The starting design is a nanobody set against a largely helical surface of the replicative DNA helicase from Amphritea atlantica, whose sequence here may cover just one domain.

Target sequence: MTMKPPLYDEIHQLALDIVNASAAEDQRSIWSAYHDLELLCKSAEVNGQSHPFHWKTLADFTTAASAALNIYKKALNSAEQYDLVKYVASIKIAMAELYAEAGDSEKGVMIAKEANEAAKLTSDLELKREISEFLLQHS

Starting nanobody: QVQLAESGGGLVQPGGSLRLSCSASGGTSRRFFMGWYRQAPGKQRELVASIFYTFRFFTNYADSVKGRFTISRDNVEKRVYLEMNNLKPEDTAVYYCNAFVGRDTYWGQGTQVTVSS

A model of the two together, with the target as the first chain:
């Protein structure tokens, strides 16, 4: 796959729409942009254009931890299917942080260790540093 | 509850530089979408720069600051920075740090930047 995810500009614009609506404290516009983002993710999946960037972005904007984790799992499945190791590591550390926040530090550490193994296959020093710091704080 | 604290504001001459810092504490440790907004007297609050992290950092800038301002972020220290160069009188405003976790919005109390000769 190429460097730029399918629908990159559309996903990025919807993320900015959520941010701008949130800054304006416009709950209706927040819901509308979030819903449009969800629809775009689903449409991309139906059209064979799914990419972990899509679902991860939706999960990042999902407030309820259990819902966000379910969406992160969708992103993770896509990242693993396409062997996108940097995405795998990035998604797993985000999930680990959510588990720890929810009081399940044991699960968080387990998934962060998996993120660490995936990150070894990358050259992303900042991602590796982030994962290592999480493991130090929670082990 | 996420708490945001800005620092680095002040008085500077036109053409000068300032570096703003924002730290996040409390609440969730999940990644933040963070940005800087500003509000000049008699004007609405406007986006200056934002930084979003998913796979890599994505930055966005208001047209009026492109090439002069740089936003950066340290995920481990949970800080966001705004490097402001070649400052102009029209950059005078209160600068606010802003963060999102999911769709929950958090604001700092603001730091004054004044560009005057």
């Amino acid at each position: 796959m190429t460097m730029k995810p399918p629908l990159y500009d559309e996903i990025h614009q919807l993320a900015l729409d959520i941010v701008n609506a949130s800054a304006a404290e416009d709950q209706r516009s927040i819901w509308s942009a979030y819903h449009d983002l969800e629809l775009l993710c689903k449409s991309a999946e139906v059209n064979g254009q799914s990419h972990p960037f899509h679902w991860k972005t939706l999960a990042d904007f999902t407030t309820a931890a259990s819902a966000a984790l379910n969406i992160y799992k969708k992103a993770l499945n896509s990242a693993e299917q396409y062997d996108l190791v940097k995405y795998v590591a990035s998604i797993k550390i985000a999930m680990a942080e959510l588990y720890a926040e929810a009081g399940d530090s044991e699960k968080g550490v387990m998934i962060a260790k998996e993120a660490n193994e995936a990150a070894k296959l990358t050259s992303d020093l900042e991602l590796k540093r982030e994962i290592s710091e999480f493991l130090l704080q929670h082990s | 509850q996420v708490q945001l604290a800005e620092s680095g504001g002040g008085l500077v001459q036109p053409g000068g530089s300032l570096r703003l810092s924002c730290s996040a504490s409390g609440g969730t440790s999940r990644r933040f979408f963070m940005g800087w907004y500003r509000q000049a007297p008699g004007k609405q609050r406007e986006l200056v720069a934002s930084i979003f992290y998913t796979f890599r950092f994505f930055t966005n800038y208001a047209d009026s600051v492109k090439g002069r301002f740089t936003i950066s972020r340290d995920n481990v220290e949970k800080r966001v920075y705004l490097e402001m160069n070649n400052l102009k009188p029209e950059d005078t405003a209160v600068y606010y740090c802003n963060a999102f976790v999911g769709r929950d919005t958090y604001w700092g109390q603001g730091t004054q930047v004044t560009v005057s000769s």

Numbering runs sequentially along each chain, without an antibody scheme. All structures and effects are computed, not measured: they come from comparing how a prediction model rates each interface.

The binder's F33, Y37, F100, T105 and W107 cover the target helix bearing V19, S22 and A23. CDR2 aromatics meet the target's Y8, F53, F61 and Y87, while R103 in CDR3 reaches the target loop around T63. CDR1 and framework residues D74 and V76 face a charged area that includes the target's E101, R129 and E130.

## Positions 30, 33 and 103

What does R30K + F33N + R103L do? The predicted effect is neutral, so the starting design stays. Binder L103 lies against the target's I30, W31 and Y34, a fitting place for leucine, but N33 gives up the phenylalanine's contact with target V19. The binder also shifts, and its R31 loses a salt bridge to target E130. Gains and losses may cancel.

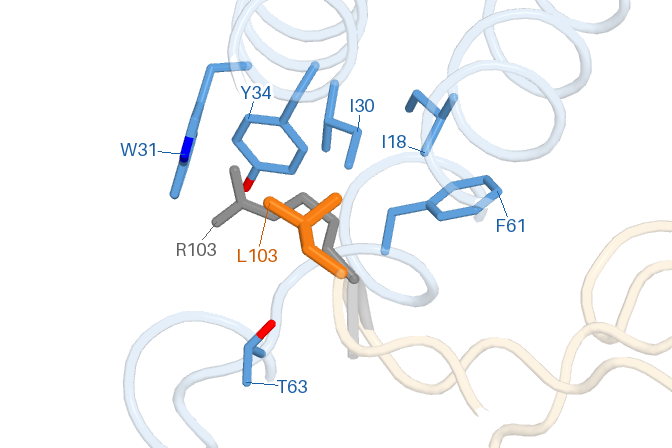
R103L is shown with the old side chain in gray, the new in orange, and target residues including I30, W31 and Y34 in blue. In every panel, a dashed line is a polar contact in that particular model; the text counts only contacts that most of the models share.

## Position 53 in CDR2

How does Y53R fare? Its predicted effect is negligible, and it is not kept. The tyrosine only grazes the target, whereas the arginine forms a salt bridge with target E97. However, the binder moves and CDR1 trades contacts, with T28 losing its hydrogen bond to target E101, which may offset the new charge pair.

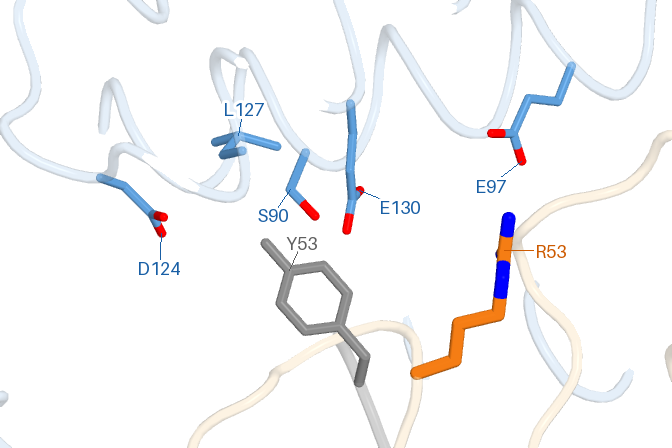
Y53R is shown with target S90, E97, D124, L127 and E130.

## Position 50 in CDR2

What comes of S50A? The predicted effect is positive, and this variant becomes the best design so far. Serine and alanine both just brush target L16, so direct contact explains little. Elsewhere, binder Y37 gains a hydrogen bond to target N20, and binder R31 no longer sits close to the like-charged target K56, though binder R56 loses its bond to target Y8. Removing a hydroxyl beside a leucine may help the surfaces settle together.

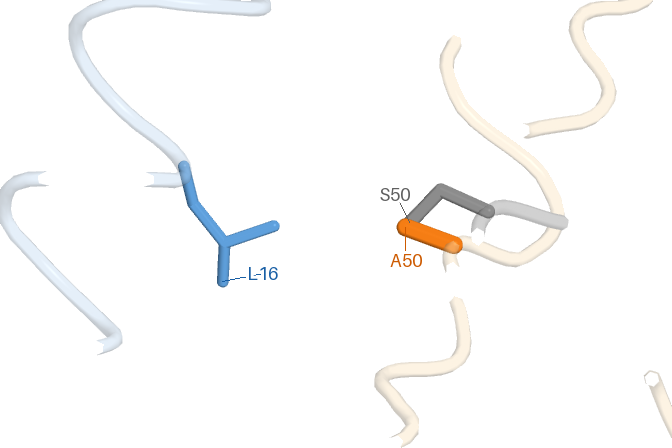
S50A is shown beside target L16.

## Position 102 in CDR3

What happens with G102A? The predicted effect is neutral, and glycine stays. The glycine skims the target from D60 to T63, while the alanine only grazes D60. Binder R103 loses its backbone hydrogen bond to target T63, but new bonds from CDR2 to target D124 and T2 may compensate.

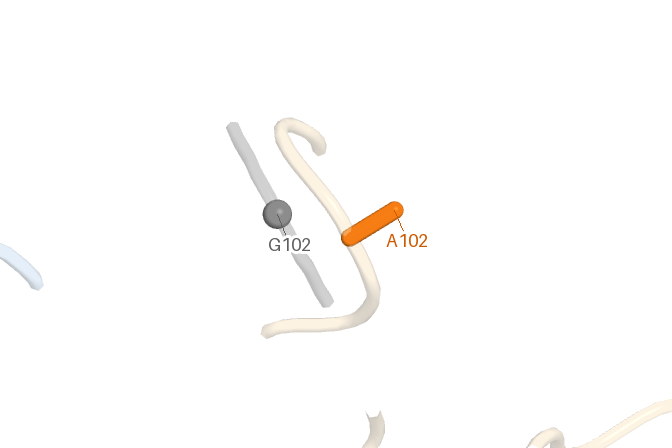
G102A is shown with the old binder laid onto the new pose, and no target residue is near enough to draw.

## Position 52 in CDR2

How does F52L compare? There is no real predicted effect, so it is set aside. The phenylalanine spans the target's H12, A15 and L16. Leucine retains only L16, while binder T54 gains a hydrogen bond to H12. A smaller hydrophobic side chain seems adequate here.

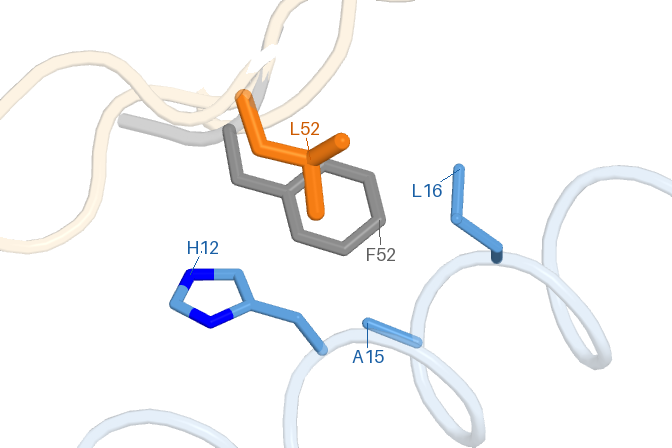
F52L is shown with target H12, A15 and L16.

## Positions 30, 33 and 52

What does R30S + F33E + F52L bring? Here the predicted effect is negative, and the S50A design stands. Binder E33 leaves target V19 for F61, L52 moves onto V19, and S30, like the arginine, hardly reaches the target. The binder is displaced, pulling its T54 and F55 off target F53 and Y87. Since F52L alone is tolerated, a charge against a hydrophobic patch is a plausible culprit, though F33E is not tested by itself.

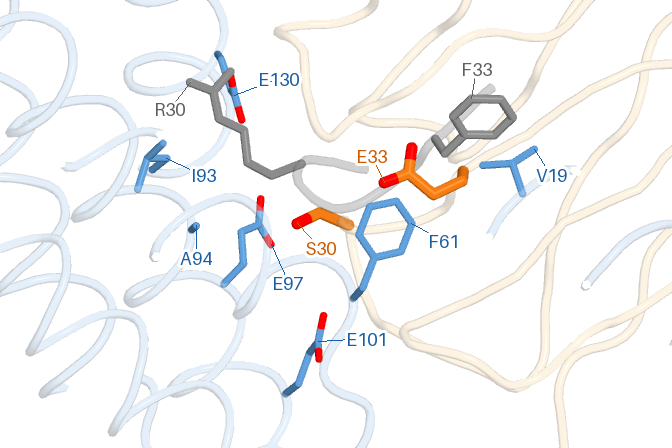
R30S and F33E are shown with target residues including V19, F61 and E97.

## Positions 29, 31 and 53

What follows from S29H + R31I + Y53F? The predicted effect is neutral, and none is carried forward. Binder H29 rests against target E97, which the serine only brushes. Binder I31 finds no lasting partner, and the new phenylalanine loses the tyrosine's hydrogen bond to target E130. That bond appears dispensable, or its loss is balanced by the histidine.

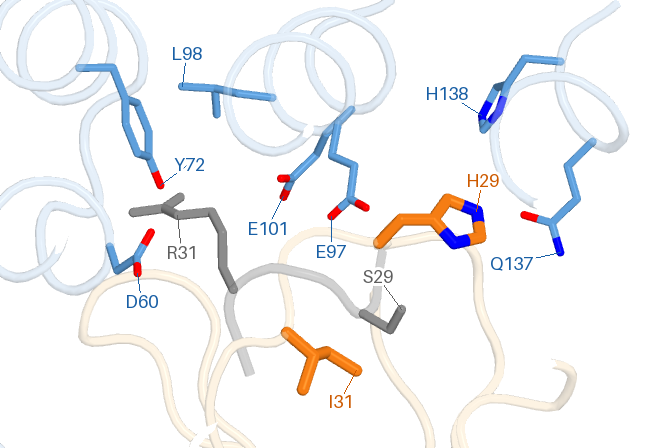
S29H and R31I are shown with target residues including E97, L98 and E101.

## Positions 33, 103 and 105

How does F33I + R103L + T105Q fare? The predicted effect is positive, making this, with S50A retained, the best design so far. Binder I33 contacts target F61 instead of V19. Where the arginine offered a backbone hydrogen bond to target T63, L103 keeps it, adds a backbone-to-backbone bond with F61, and nestles among I18, I30, Y34 and F61. Binder Q105 hydrogen-bonds to target S22, which the threonine scarcely reached.

The framework engages too: binder Y37 meets target S22, and binder R45 bonds to the backbone of target A23 and forms a salt bridge with E25. Leucine suits its hydrophobic pocket, but R103L also appears in an earlier neutral variant, so the credit belongs to the combination.

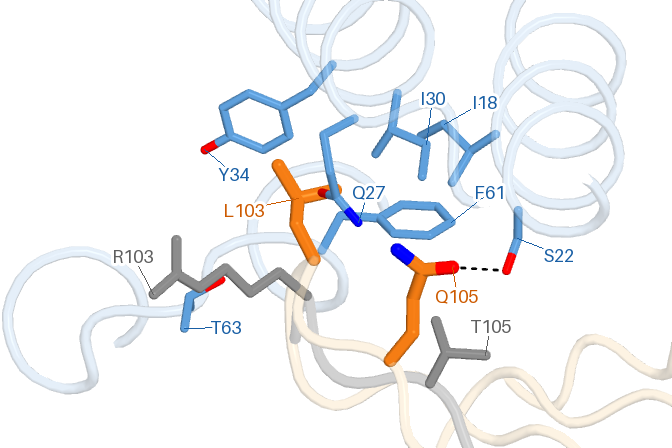
R103L and T105Q are shown with target residues including I18, S22, I30, Y34 and F61.

## Positions 29, 32 and 100

What does S29R + F32L + F100L do? Its predicted effect is negative, and it is dropped. Binder R29 gains a salt bridge with target E133, and position 32 has no lasting contact either way. Binder L100 keeps target V19 and F61 but loses the ring's reach to I18 and S22, and binder R45 lets go of target A23 and E25. The reduced coverage at position 100 may outweigh the added salt bridge, though the mutations are not separated.

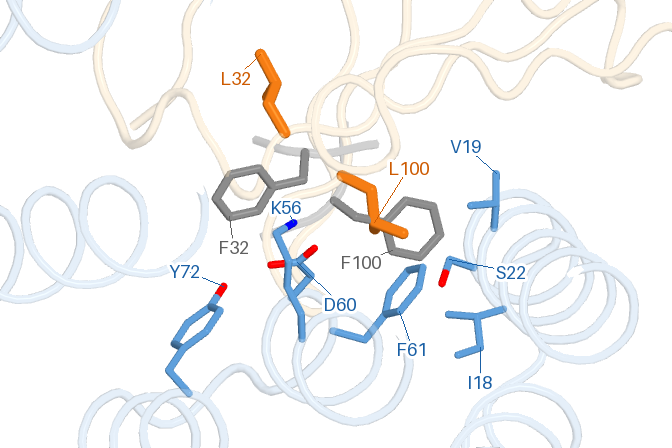
F100L and F32L are shown with target residues including I18, V19, S22 and F61.

## Position 102 beside L103

What does G102A do in the present background? The predicted effect is strongly negative, so glycine is retained. The alanine presses against target T63, which the glycine only skims, and binder Y37 and R45 lose contacts along target V19, S22 and A23. The same mutation is neutral before positions 33, 103 and 105 change. This suggests that the newer CDR3 fit leaves no room for a methyl group, or needs glycine's backbone freedom.

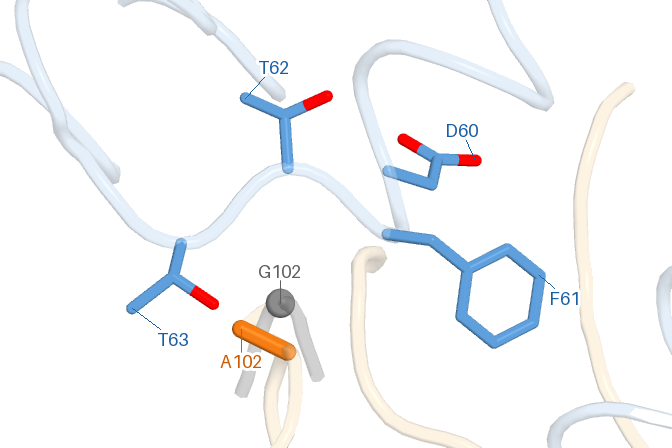
G102A is shown with target D60, F61, T62 and T63.

## Position 30 in CDR1

What comes of R30P? The predicted effect is neutral, and the best design so far is unchanged. The arginine has no persistent contact in this background, while proline touches target A94 and E97. CDR1 apparently accepts the rigid ring without profiting from it.

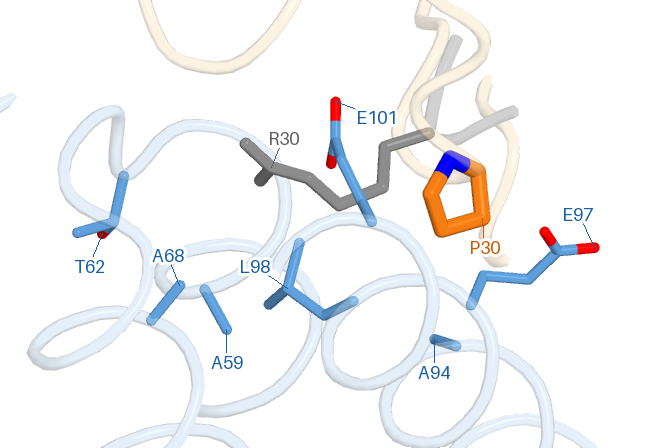
R30P is shown with target residues including A94, E97, L98 and E101.

## Leucine at position 102

How does G102L compare? A large negative effect is predicted, and it is not adopted. Leucine reaches target I30 and T63, making more contact than glycine does. Yet binder Y37 and R45 again lose contacts with target V19, S22 and A23. Bulk here probably disturbs the seating of the neighboring interface.

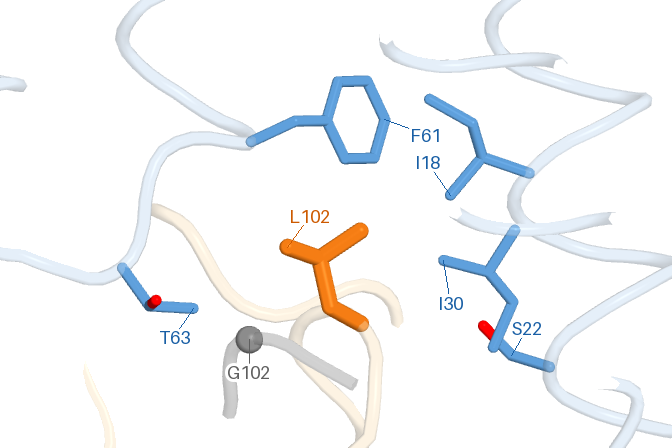
G102L is shown with target I18, S22, I30, F61 and T63, with the old binder laid onto the new pose.

## Positions 32, 102 and 103

What happens with F32W + G102T + L103Y? The predicted effect is strongly negative, and all are discarded. Binder W32, like the phenylalanine, has no lasting target contact, and T102 lies against target T63. Binder Y103 merely grazes target Q27, giving up leucine's pocket and backbone bonds as the binder shifts. Replacing G102 is already costly in this background, so the tyrosine's own share is unclear.

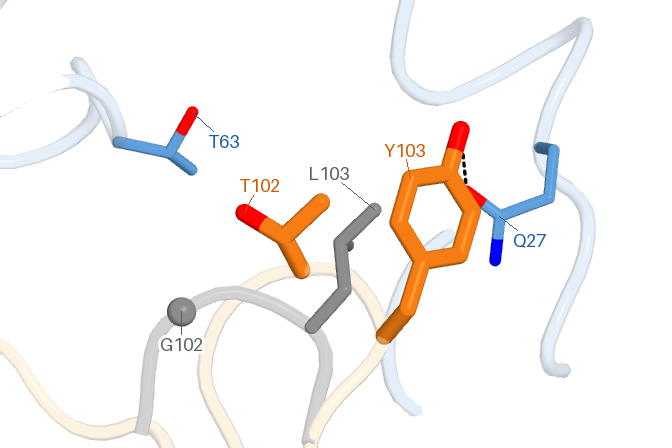
L103Y and G102T are shown with target Q27 and T63, with the old binder laid onto the new pose.

## Position 28 in CDR1

What does T28E bring? The predicted effect is negligible, and threonine stays. Both side chains lie against target E101. Two neighboring acids might be expected to repel, but perhaps this edge is open enough to solvent to tolerate them.

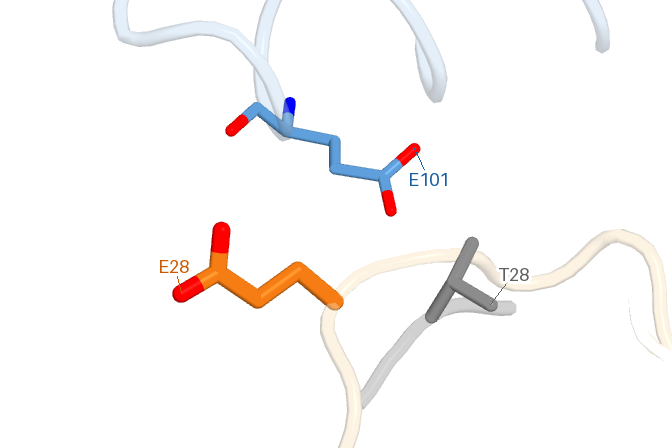
T28E is shown beside target E101.

## Position 100 in CDR3

How does F100S fare? The predicted effect is negative, so phenylalanine is kept. Serine hydrogen-bonds to target S22 but abandons the ring's contacts with I18, V19 and F61. The binder moves, and its Y37 and R45 lose bonds to the target backbone. Together with the F100L variant, this suggests the patch needs broad hydrophobic cover.

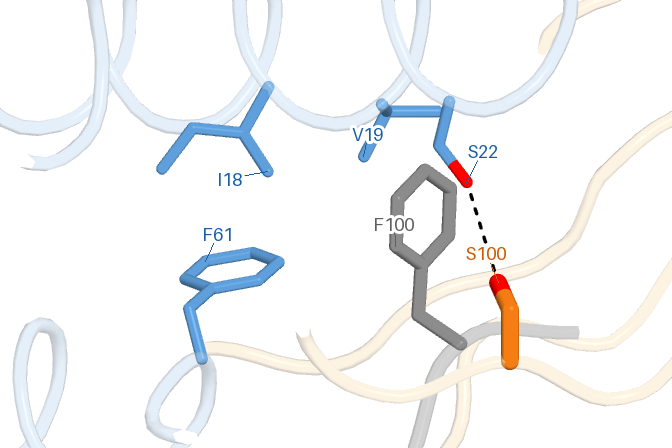
F100S is shown with target I18, V19, S22 and F61.

## Positions 30, 102 and 103

What follows from R30N + G102A + L103S? The effect is predicted to be strongly negative, and the variant is dropped. Binder N30 gains hydrogen bonds to target E97 and E130, while A102 only brushes target F61 and T63. Binder S103 leaves the hydrophobic pocket, loses the backbone bonds and just grazes target Q27. Emptying the pocket probably hurts, but G102A alone could account for a large loss.

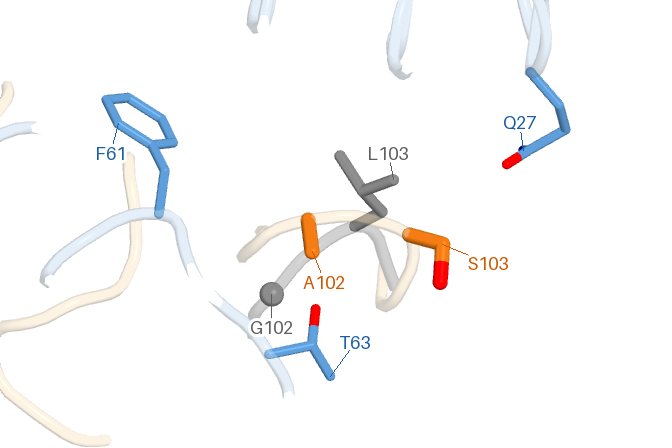
L103S and G102A are shown with target Q27, F61 and T63, with the old binder laid onto the new pose.

## Position 56 in CDR2

What does R56W do? The predicted effect is neutral, and it is not carried forward. The arginine hardly reaches target K86, whereas tryptophan lies among the target's P5, Y8, F53 and Y87, chemically suitable neighbors. Binder T54 loses its hydrogen bond to target D60, but the contacts do not fully explain why the added packing yields nothing.

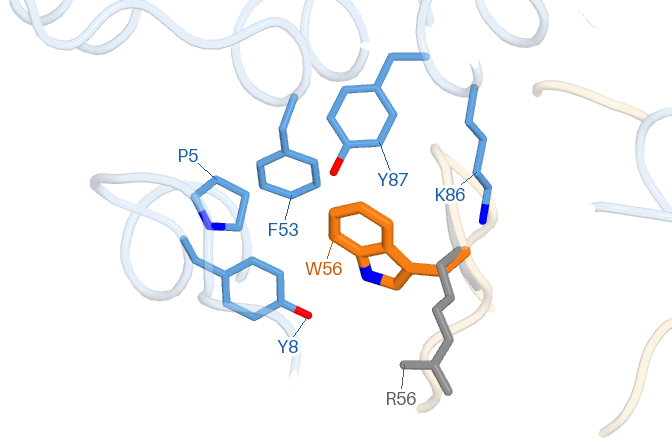
R56W is shown with target P5, Y8, F53, K86 and Y87.

## What the predictions favor

The best design overall carries F33I + S50A + R103L + T105Q. Its predicted effect relative to the start is strongly positive, and the interface is modelled with confidence.

Final nanobody: QVQLAESGGGLVQPGGSLRLSCSASGGTSRRFIMGWYRQAPGKQRELVAAIFYTFRFFTNYADSVKGRFTISRDNVEKRVYLEMNNLKPEDTAVYYCNAFVGLDQYWGQGTQVTVSS

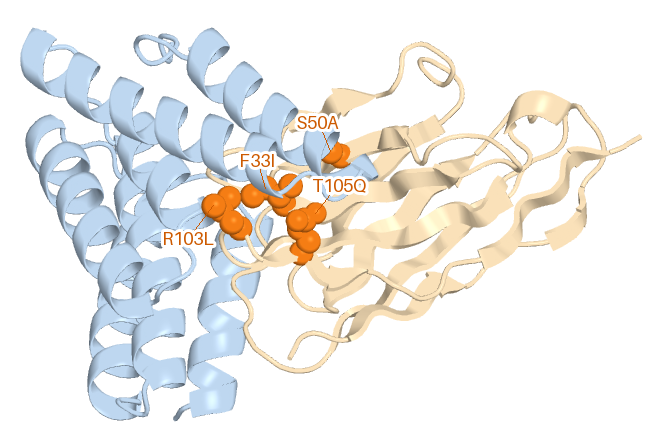
The final complex is shown with the target in pale blue, the binder in pale orange, and side chains that differ from the start as orange spheres.

The predictions favor hydrophobic cover around the target's I18, V19, I30, Y34 and F61. The binder supplies it with a large ring at 100, isoleucine at 33, and leucine at 103, whose backbone also bonds to target F61 and T63. Glycine at 102 appears necessary for this arrangement. Beside it, binder Y37, R45 and Q105 make polar contacts along target V19 to E25, and the Y37 and R45 contacts erode whenever a variant of this design fares worse.

In CDR2, the predictions prefer alanine to serine at 50 and accept phenylalanine or leucine at 52, with binder F55 resting on target F53 and Y87. Positions 28 to 31, 53 and 56 seem tolerant, but extra contacts there bring no predicted gain. The changes to avoid are a side chain at 102 once this CDR3 fit is in place, a smaller residue at 100 and, less certainly, an acid at 33 or replacing the leucine at 103.